Fitting a Nanobody to Ribosomal Protein L7/L12

A protein surface that combines helix, strand and loop poses a mixed chemical problem. Its nonpolar side chains favor burial, while its hydroxyls and exposed peptide groups need new hydrogen-bond partners once water is displaced. The target here, ribosomal protein L7/L12 from Streptomycetaceae, presented such a surface to a nanobody.

Target sequence, possibly one domain of the protein: MADEYFLLVCDDVPHDVMLTDPGLRVMDVVQVVRRLTGLSLWHSEVLVTRVPAMIITGVPEEDAAAAVSALRDAGAQAETREQPEPDFPKH

Starting nanobody: QVQLQESGGGLVQAGGSLRLSCTTSGFTSSNFAISWFRQAPGEEREFVGAIDVARGMADYADSVEGRFTISRDNAKNTFYLQMNSLKTEDTAVYYCARARGGWLNIHNLKRYDVWGQGTQVTVSS

This is the structural model for those sequences.
Amino acid sequence: MADEYFLLVCDDVPHDVMLTDPGLRVMDVVQVVRRLTGLSLWHSEVLVTRVPAMIITGVPEEDAAAAVSALRDAGAQAETREQPEPDFPKH
Amino acid sequence: QVQLQESGGGLVQAGGSLRLSCTTSGFTSSNFAISWFRQAPGEEREFVGAIDVARGMADYADSVEGRFTISRDNAKNTFYLQMNSLKTEDTAVYYCARARGGWLNIHNLKRYDVWGQGTQVTVSS
């Protein structure tokens, strides 16, 4: 997702991305987490090995779904979740 | 009005320590990230580190890893950048910035919608 699109205000309910199981290809999953978040390799390894881990918070649903898809392609189990309570009517 | 203000900059000798503060005001949400960036004369702003407020976790650029630590006070109004083992290369204006939500593209300057005015840190040899 382009950074310019993210800067255009979205009304979508924010979503979190939860990694529940890194599967067998742990280092491939670590590389995906690092790419998605910008986190250091060390911190990305910590998240992947300490499941369940919330690796991304407060993003548009489309970005959360794309992240889950990338994690699953690397062999992990991952889910999206609506952020609790950030969706009360502000629109 | 959401505002950030840095303080604590100054002149320090190489090998020394300094603690910067980033005071927040007007924040109404607890789901945000605070990051520190720095800019030396003639350079682009460089990512220093970030803290995800919801998770209470921090991450740092390789150049400062192990020397700098980000923390938050108990009143949750102020974030600190503790800088140890300072080098002349750390000389820069340091900025704090806020992004809504947590970690996604934390090195991208466009993620941050509120910036402080900066505080000068000068490290002498």

All structures and effects on binding were computed rather than measured. Residues are numbered sequentially along each chain, not by an antibody scheme. Each variant was made from the best design so far, called the parent. The starting nanobody had no reliably predicted position on the target.

(1) The M57E mutant was predicted to bind the target far more avidly than the starting design, and it became the parent. The new glutamate, in the binder's CDR2 loop, only grazed target H43. A carboxylate can suit a histidine neighbor, but so slight a contact did not explain so large a gain.

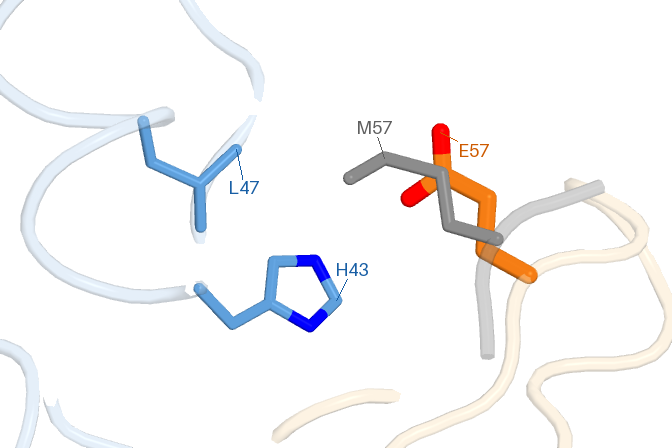
M57E with target H43 and L47, showing the old side chain in gray, the new one in orange and target residues in blue. The close-ups each come from a single predicted structure, whose polar contacts are dashed; the text counts only contacts that most of the models share.

(2) For L104Y+I106V, the prediction was a large regression from the parent, and the pair was dropped. In CDR3, tyrosine 104 lay against target I56, V59 and D63, as leucine had. Valine 106 preserved the main-chain hydrogen bond to target T37 and the contact with G38. Binder W103, however, lost its packing against target T37, suggesting that one or both changes in size had disturbed the loop's fit.

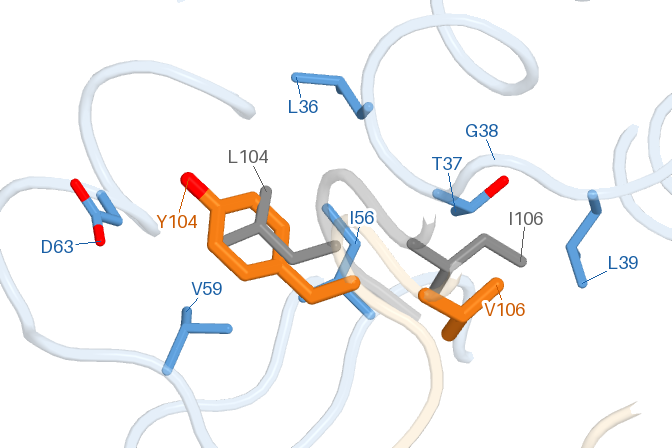
L104Y+I106V with target L36, T37, G38, L39, I56, V59 and D63.

(3) The computed verdict on F32Y+K110S was stabilizing for binding, and both replacements were carried forward. Binder position 32, in CDR1, made no lasting target contact with either ring. In CDR3, serine 110 gave up the lysine's contact with target M1. These contacts did not account for the gain, and neither replacement could be credited alone.

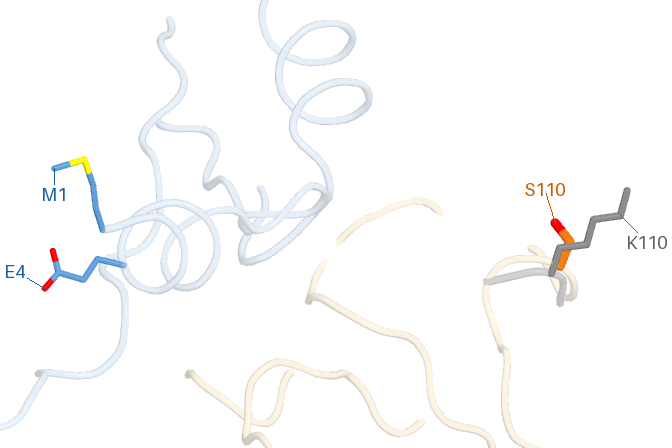
K110S with target M1 and E4.

(4) Next to the parent, the A54L+N108D variant was predicted to bind better, and it became the new parent. In CDR2, leucine 54 reached target T57, where alanine had made no lasting contact. Binder R55 gained a hydrogen bond to the backbone of target I55, while binder D52 lost one to target T57. CDR3 position 108 had no persistent partner before or after. Added nonpolar contact was a plausible source of the gain, although the replacements were not separated.

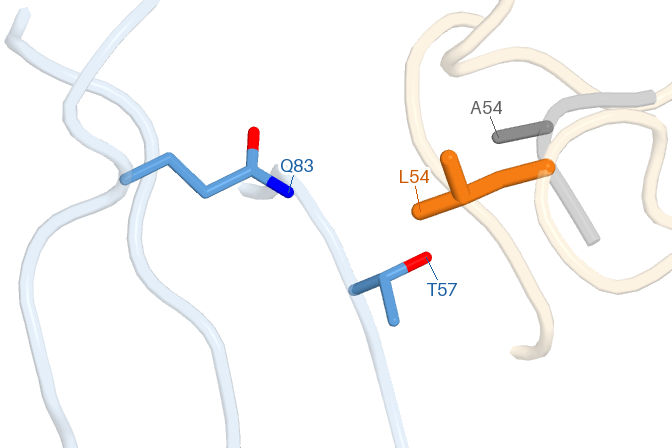
A54L with target T57 and Q83.

(5) When T28V+W103Y was introduced, the modelled complex was far weaker, and the parent was retained. In CDR1, valine lost the threonine's faint contacts with target D87 and F88. In CDR3, tyrosine met the same target residues as tryptophan: T37, L39 and H43. The smaller ring might have covered them less well, but either replacement could have caused the loss.

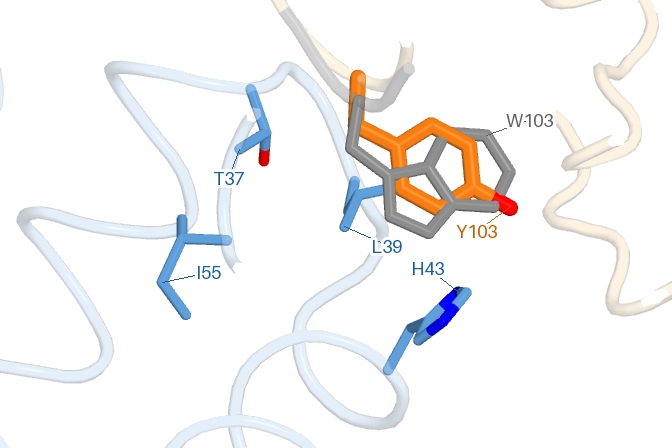
W103Y with target T37, L39, H43 and I55.

(6) The R55S+I106L mutant was expected to bind far less avidly than the parent and was discarded. It could not be placed reliably on the target. In the parent, binder R55 hydrogen-bonded to the backbone of target M54 and I55, while binder I106 bonded through its main chain to target T37 and rested on G38 and L39. Serine probably lacked the reach for the arginine's bonds, though leucine's different branching may also have mattered.

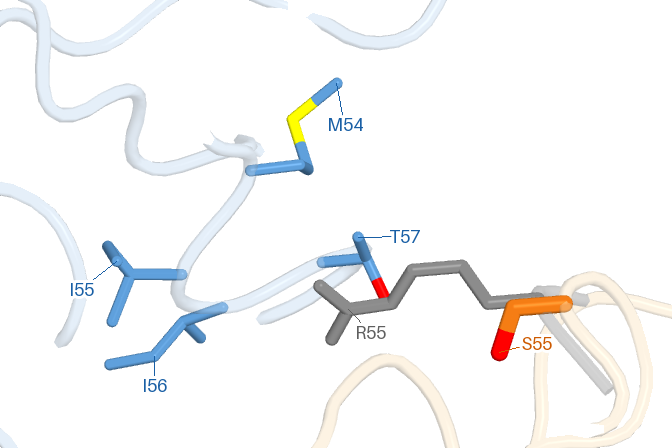
R55S laid onto the parent's pose, with target M54, I55, I56 and T57.

(7) T28V alone gave a large predicted regression from the parent and was not kept. The light contacts with target D87 and F88 disappeared again, and the bond from binder R55 to target I55 was lost. Valine resembles threonine in shape but lacks its hydroxyl, so that group may have helped position the binding loops. This replacement could have sufficed for the loss in variant 5, leaving the effect of W103Y unresolved.

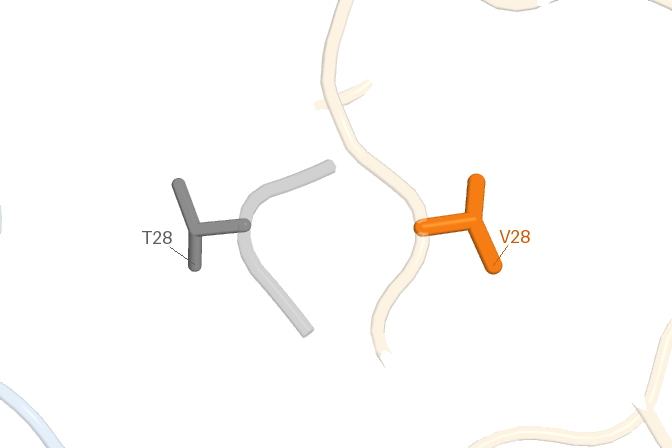
T28V, with the parent laid onto the variant's pose and no target residue near enough to draw.

(8) The change D59N+I106L was computed to be strongly destabilizing for binding and was rejected. No dependable binding geometry emerged. In the parent's CDR2, D59 had nestled against target L39, S40 and H43, hydrogen-bonding to S40, its backbone and H43. Asparagine removes the charge and turns one acceptor into a donor, which could have upset this network. I106L, shared with variant 6, remained another possible cause.

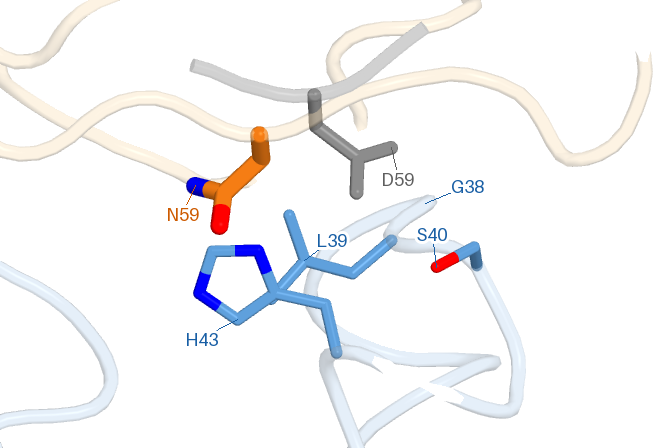
D59N with target G38, L39, S40 and H43.

(9) Compared with the parent, the L54I+D59F variant was predicted to bind far worse, and it was set aside. Its placement was uncertain. Phenylalanine could not reproduce the aspartate's hydrogen bonds to target S40 and H43, a likely cost. Any effect of isoleucine on the packing against target T57 could not be distinguished.

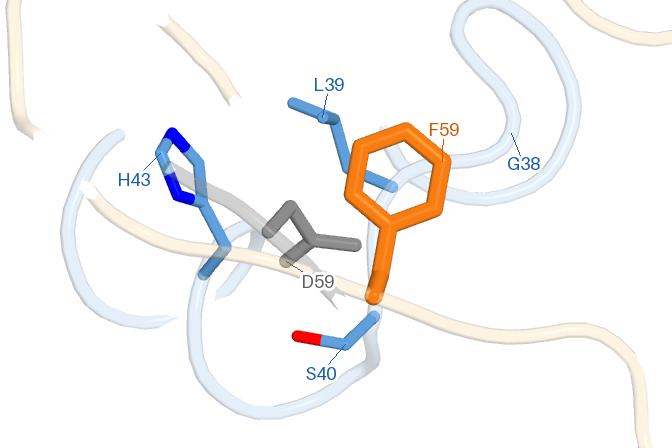
D59F with target G38, L39, S40 and H43.

(10) With R100K+G102E introduced, the predicted complex was far weaker, so the parent stood. The variant had no well-defined orientation. In the parent's CDR3, R100 only brushed target G58, whereas G102 used its backbone to hydrogen-bond with target T57. A charged side chain may have been hard to accommodate at so close an approach, but the lysine's share was unknown.

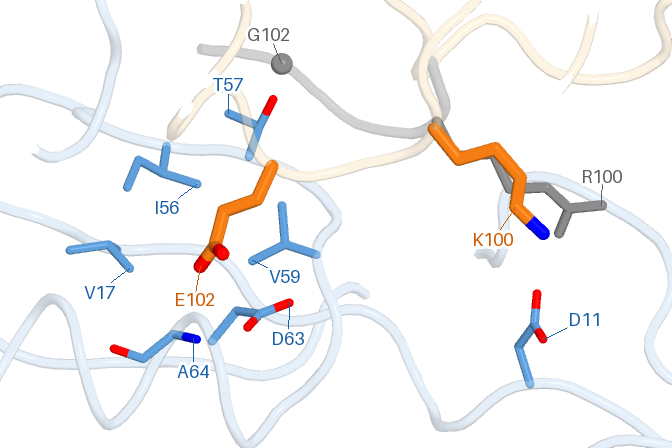
R100K+G102E laid onto the parent's pose, with target residues including I56, T57, V59 and D63.

(11) The D59I mutant was predicted to bind far less avidly than the parent and was dropped. This replacement alone left the nanobody without a reliable placement. Isoleucine offers no side-chain hydrogen bonds to target S40 or H43, supporting the inference that this polar patch favored the carboxylate.

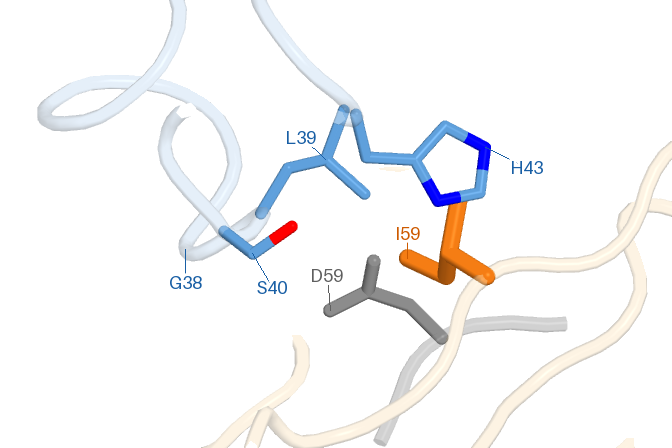
D59I with target G38, L39, S40 and H43.

(12) For G102R, the computed result was a large regression from the parent, which was kept. Arginine preserved the main-chain pairing with target T57, though not the glycine's other bond to it. It also lay against T57 and bonded to the backbone of target M54. Meanwhile, binder R55 lost its bonds to target M54 and I55. The new arginine seemed to compete with the existing one for the same stretch of backbone.

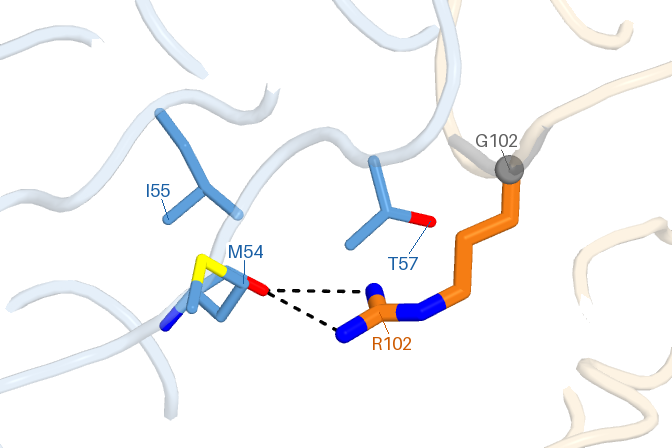
G102R with target M54, I55 and T57.

(13) The predicted verdict on W103L+R111D was strongly destabilizing, and neither replacement was retained. No trustworthy arrangement of the complex was found. Leucine probably could not span target T37, L39 and H43 as the broad indole had. Binder R111, also in CDR3, had no persistent target contact, but reversing its charge could have acted indirectly.

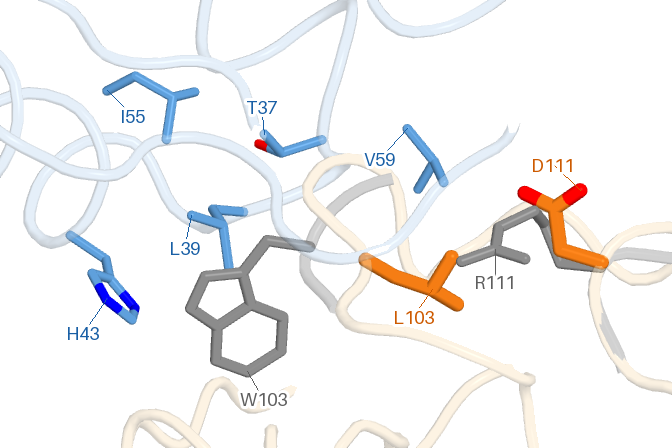
W103L+R111D laid onto the parent's pose, with target T37, L39, H43, I55 and V59.

(14) Beside the parent, the R55Q+H107N variant was expected to bind far worse, and it was discarded. Its position on the target was unresolved. Glutamine, shorter than arginine and neutral, may have missed the backbone of target M54 and I55. In CDR3, H107 had touched target G38 and hydrogen-bonded to its backbone, so both replacements put polar contacts at risk.

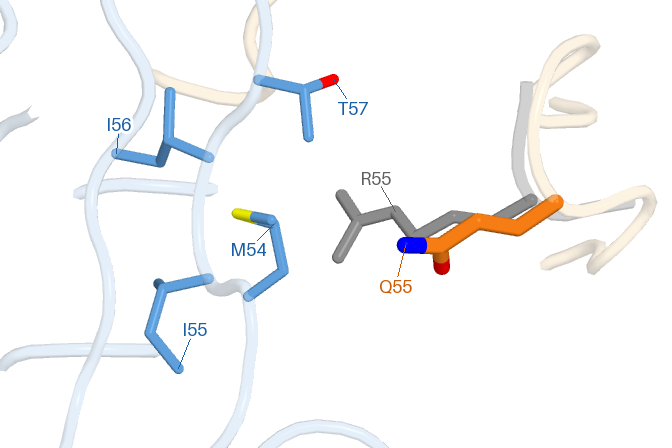
R55Q laid onto the parent's pose, with target M54, I55, I56 and T57.

(15) When D59W+G102S was introduced, the modelled complex was far weaker, and the pair was rejected. No convincing binding mode remained. Tryptophan put a bulky ring where aspartate had bonded to target S40 and H43, and serine added a side chain where glycine had met target T57. Either could have been costly, consistent with the earlier variants at both positions.

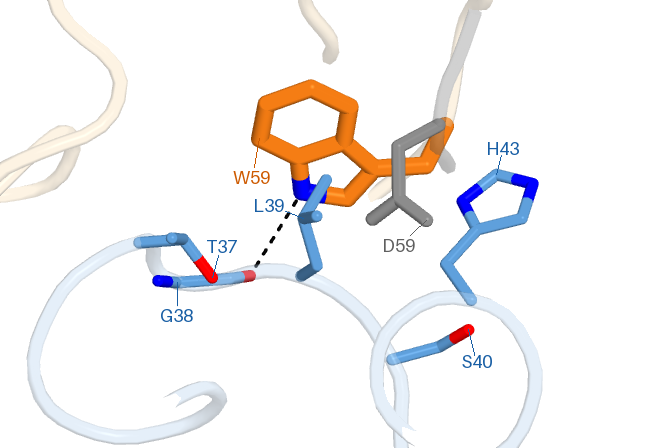
D59W with target T37, G38, L39, S40 and H43.

(16) The L54D mutant was predicted to bind far less avidly than the parent and was not kept. Aspartate lost the leucine's contact with target T57, and binder R55 lost its bond to target I55. Both interactions had appeared together in variant 4, suggesting that leucine's packing helped to position the neighboring arginine.

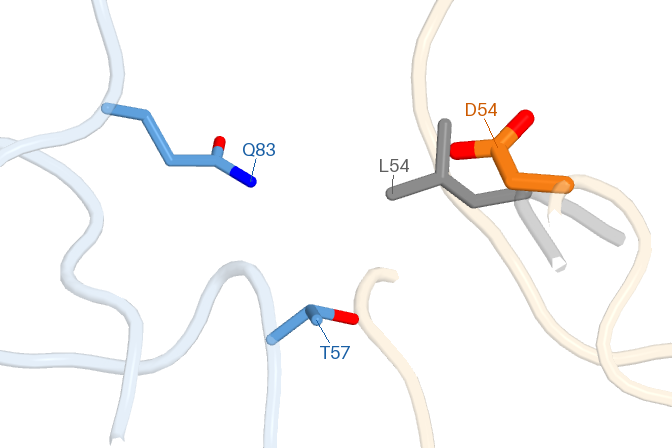
L54D with target T57 and Q83.

The best design overall was variant 4, which carried F32Y+A54L+M57E+N108D+K110S. It was predicted to bind far better than the starting nanobody, through a confidently modelled interface.

Final sequence: QVQLQESGGGLVQAGGSLRLSCTTSGFTSSNYAISWFRQAPGEEREFVGAIDVLRGEADYADSVEGRFTISRDNAKNTFYLQMNSLKTEDTAVYYCARARGGWLNIHDLSRYDVWGQGTQVTVSS

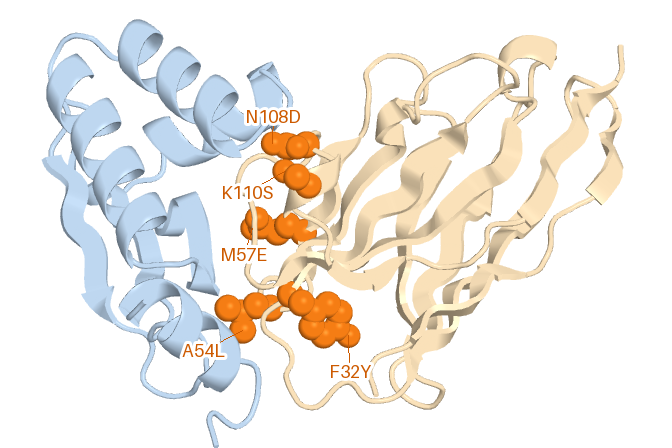
The whole final complex, with the target in pale blue, the binder in pale orange and side chains that differ from the start as orange spheres.

The predictions favored a binder that satisfied the target's exposed backbone and packed closely around it. In CDR3, G102 paired with target T57, N105 and I106 bonded to the main chain around target T37, and H107 bonded to that of G38. The broad aromatic W103 covered target T37, L39 and H43, while the aliphatic L104 met target I56, V59 and D63. In CDR1, N31 hydrogen-bonded to target T57 and Q83, and threonine was preferred to valine at binder position 28.

In CDR2, the predictions favored a nonpolar leucine at 54, a long hydrogen-bond donor at 55 and a compact carboxylate at 59. They also favored glutamate over methionine at 57, for reasons the contacts left unclear. The clearest things to avoid in the binder, each isolated by a single replacement, were an acidic side chain at 54, a hydrophobic one at 59, a bulky charged one at 102 and loss of the hydroxyl at 28.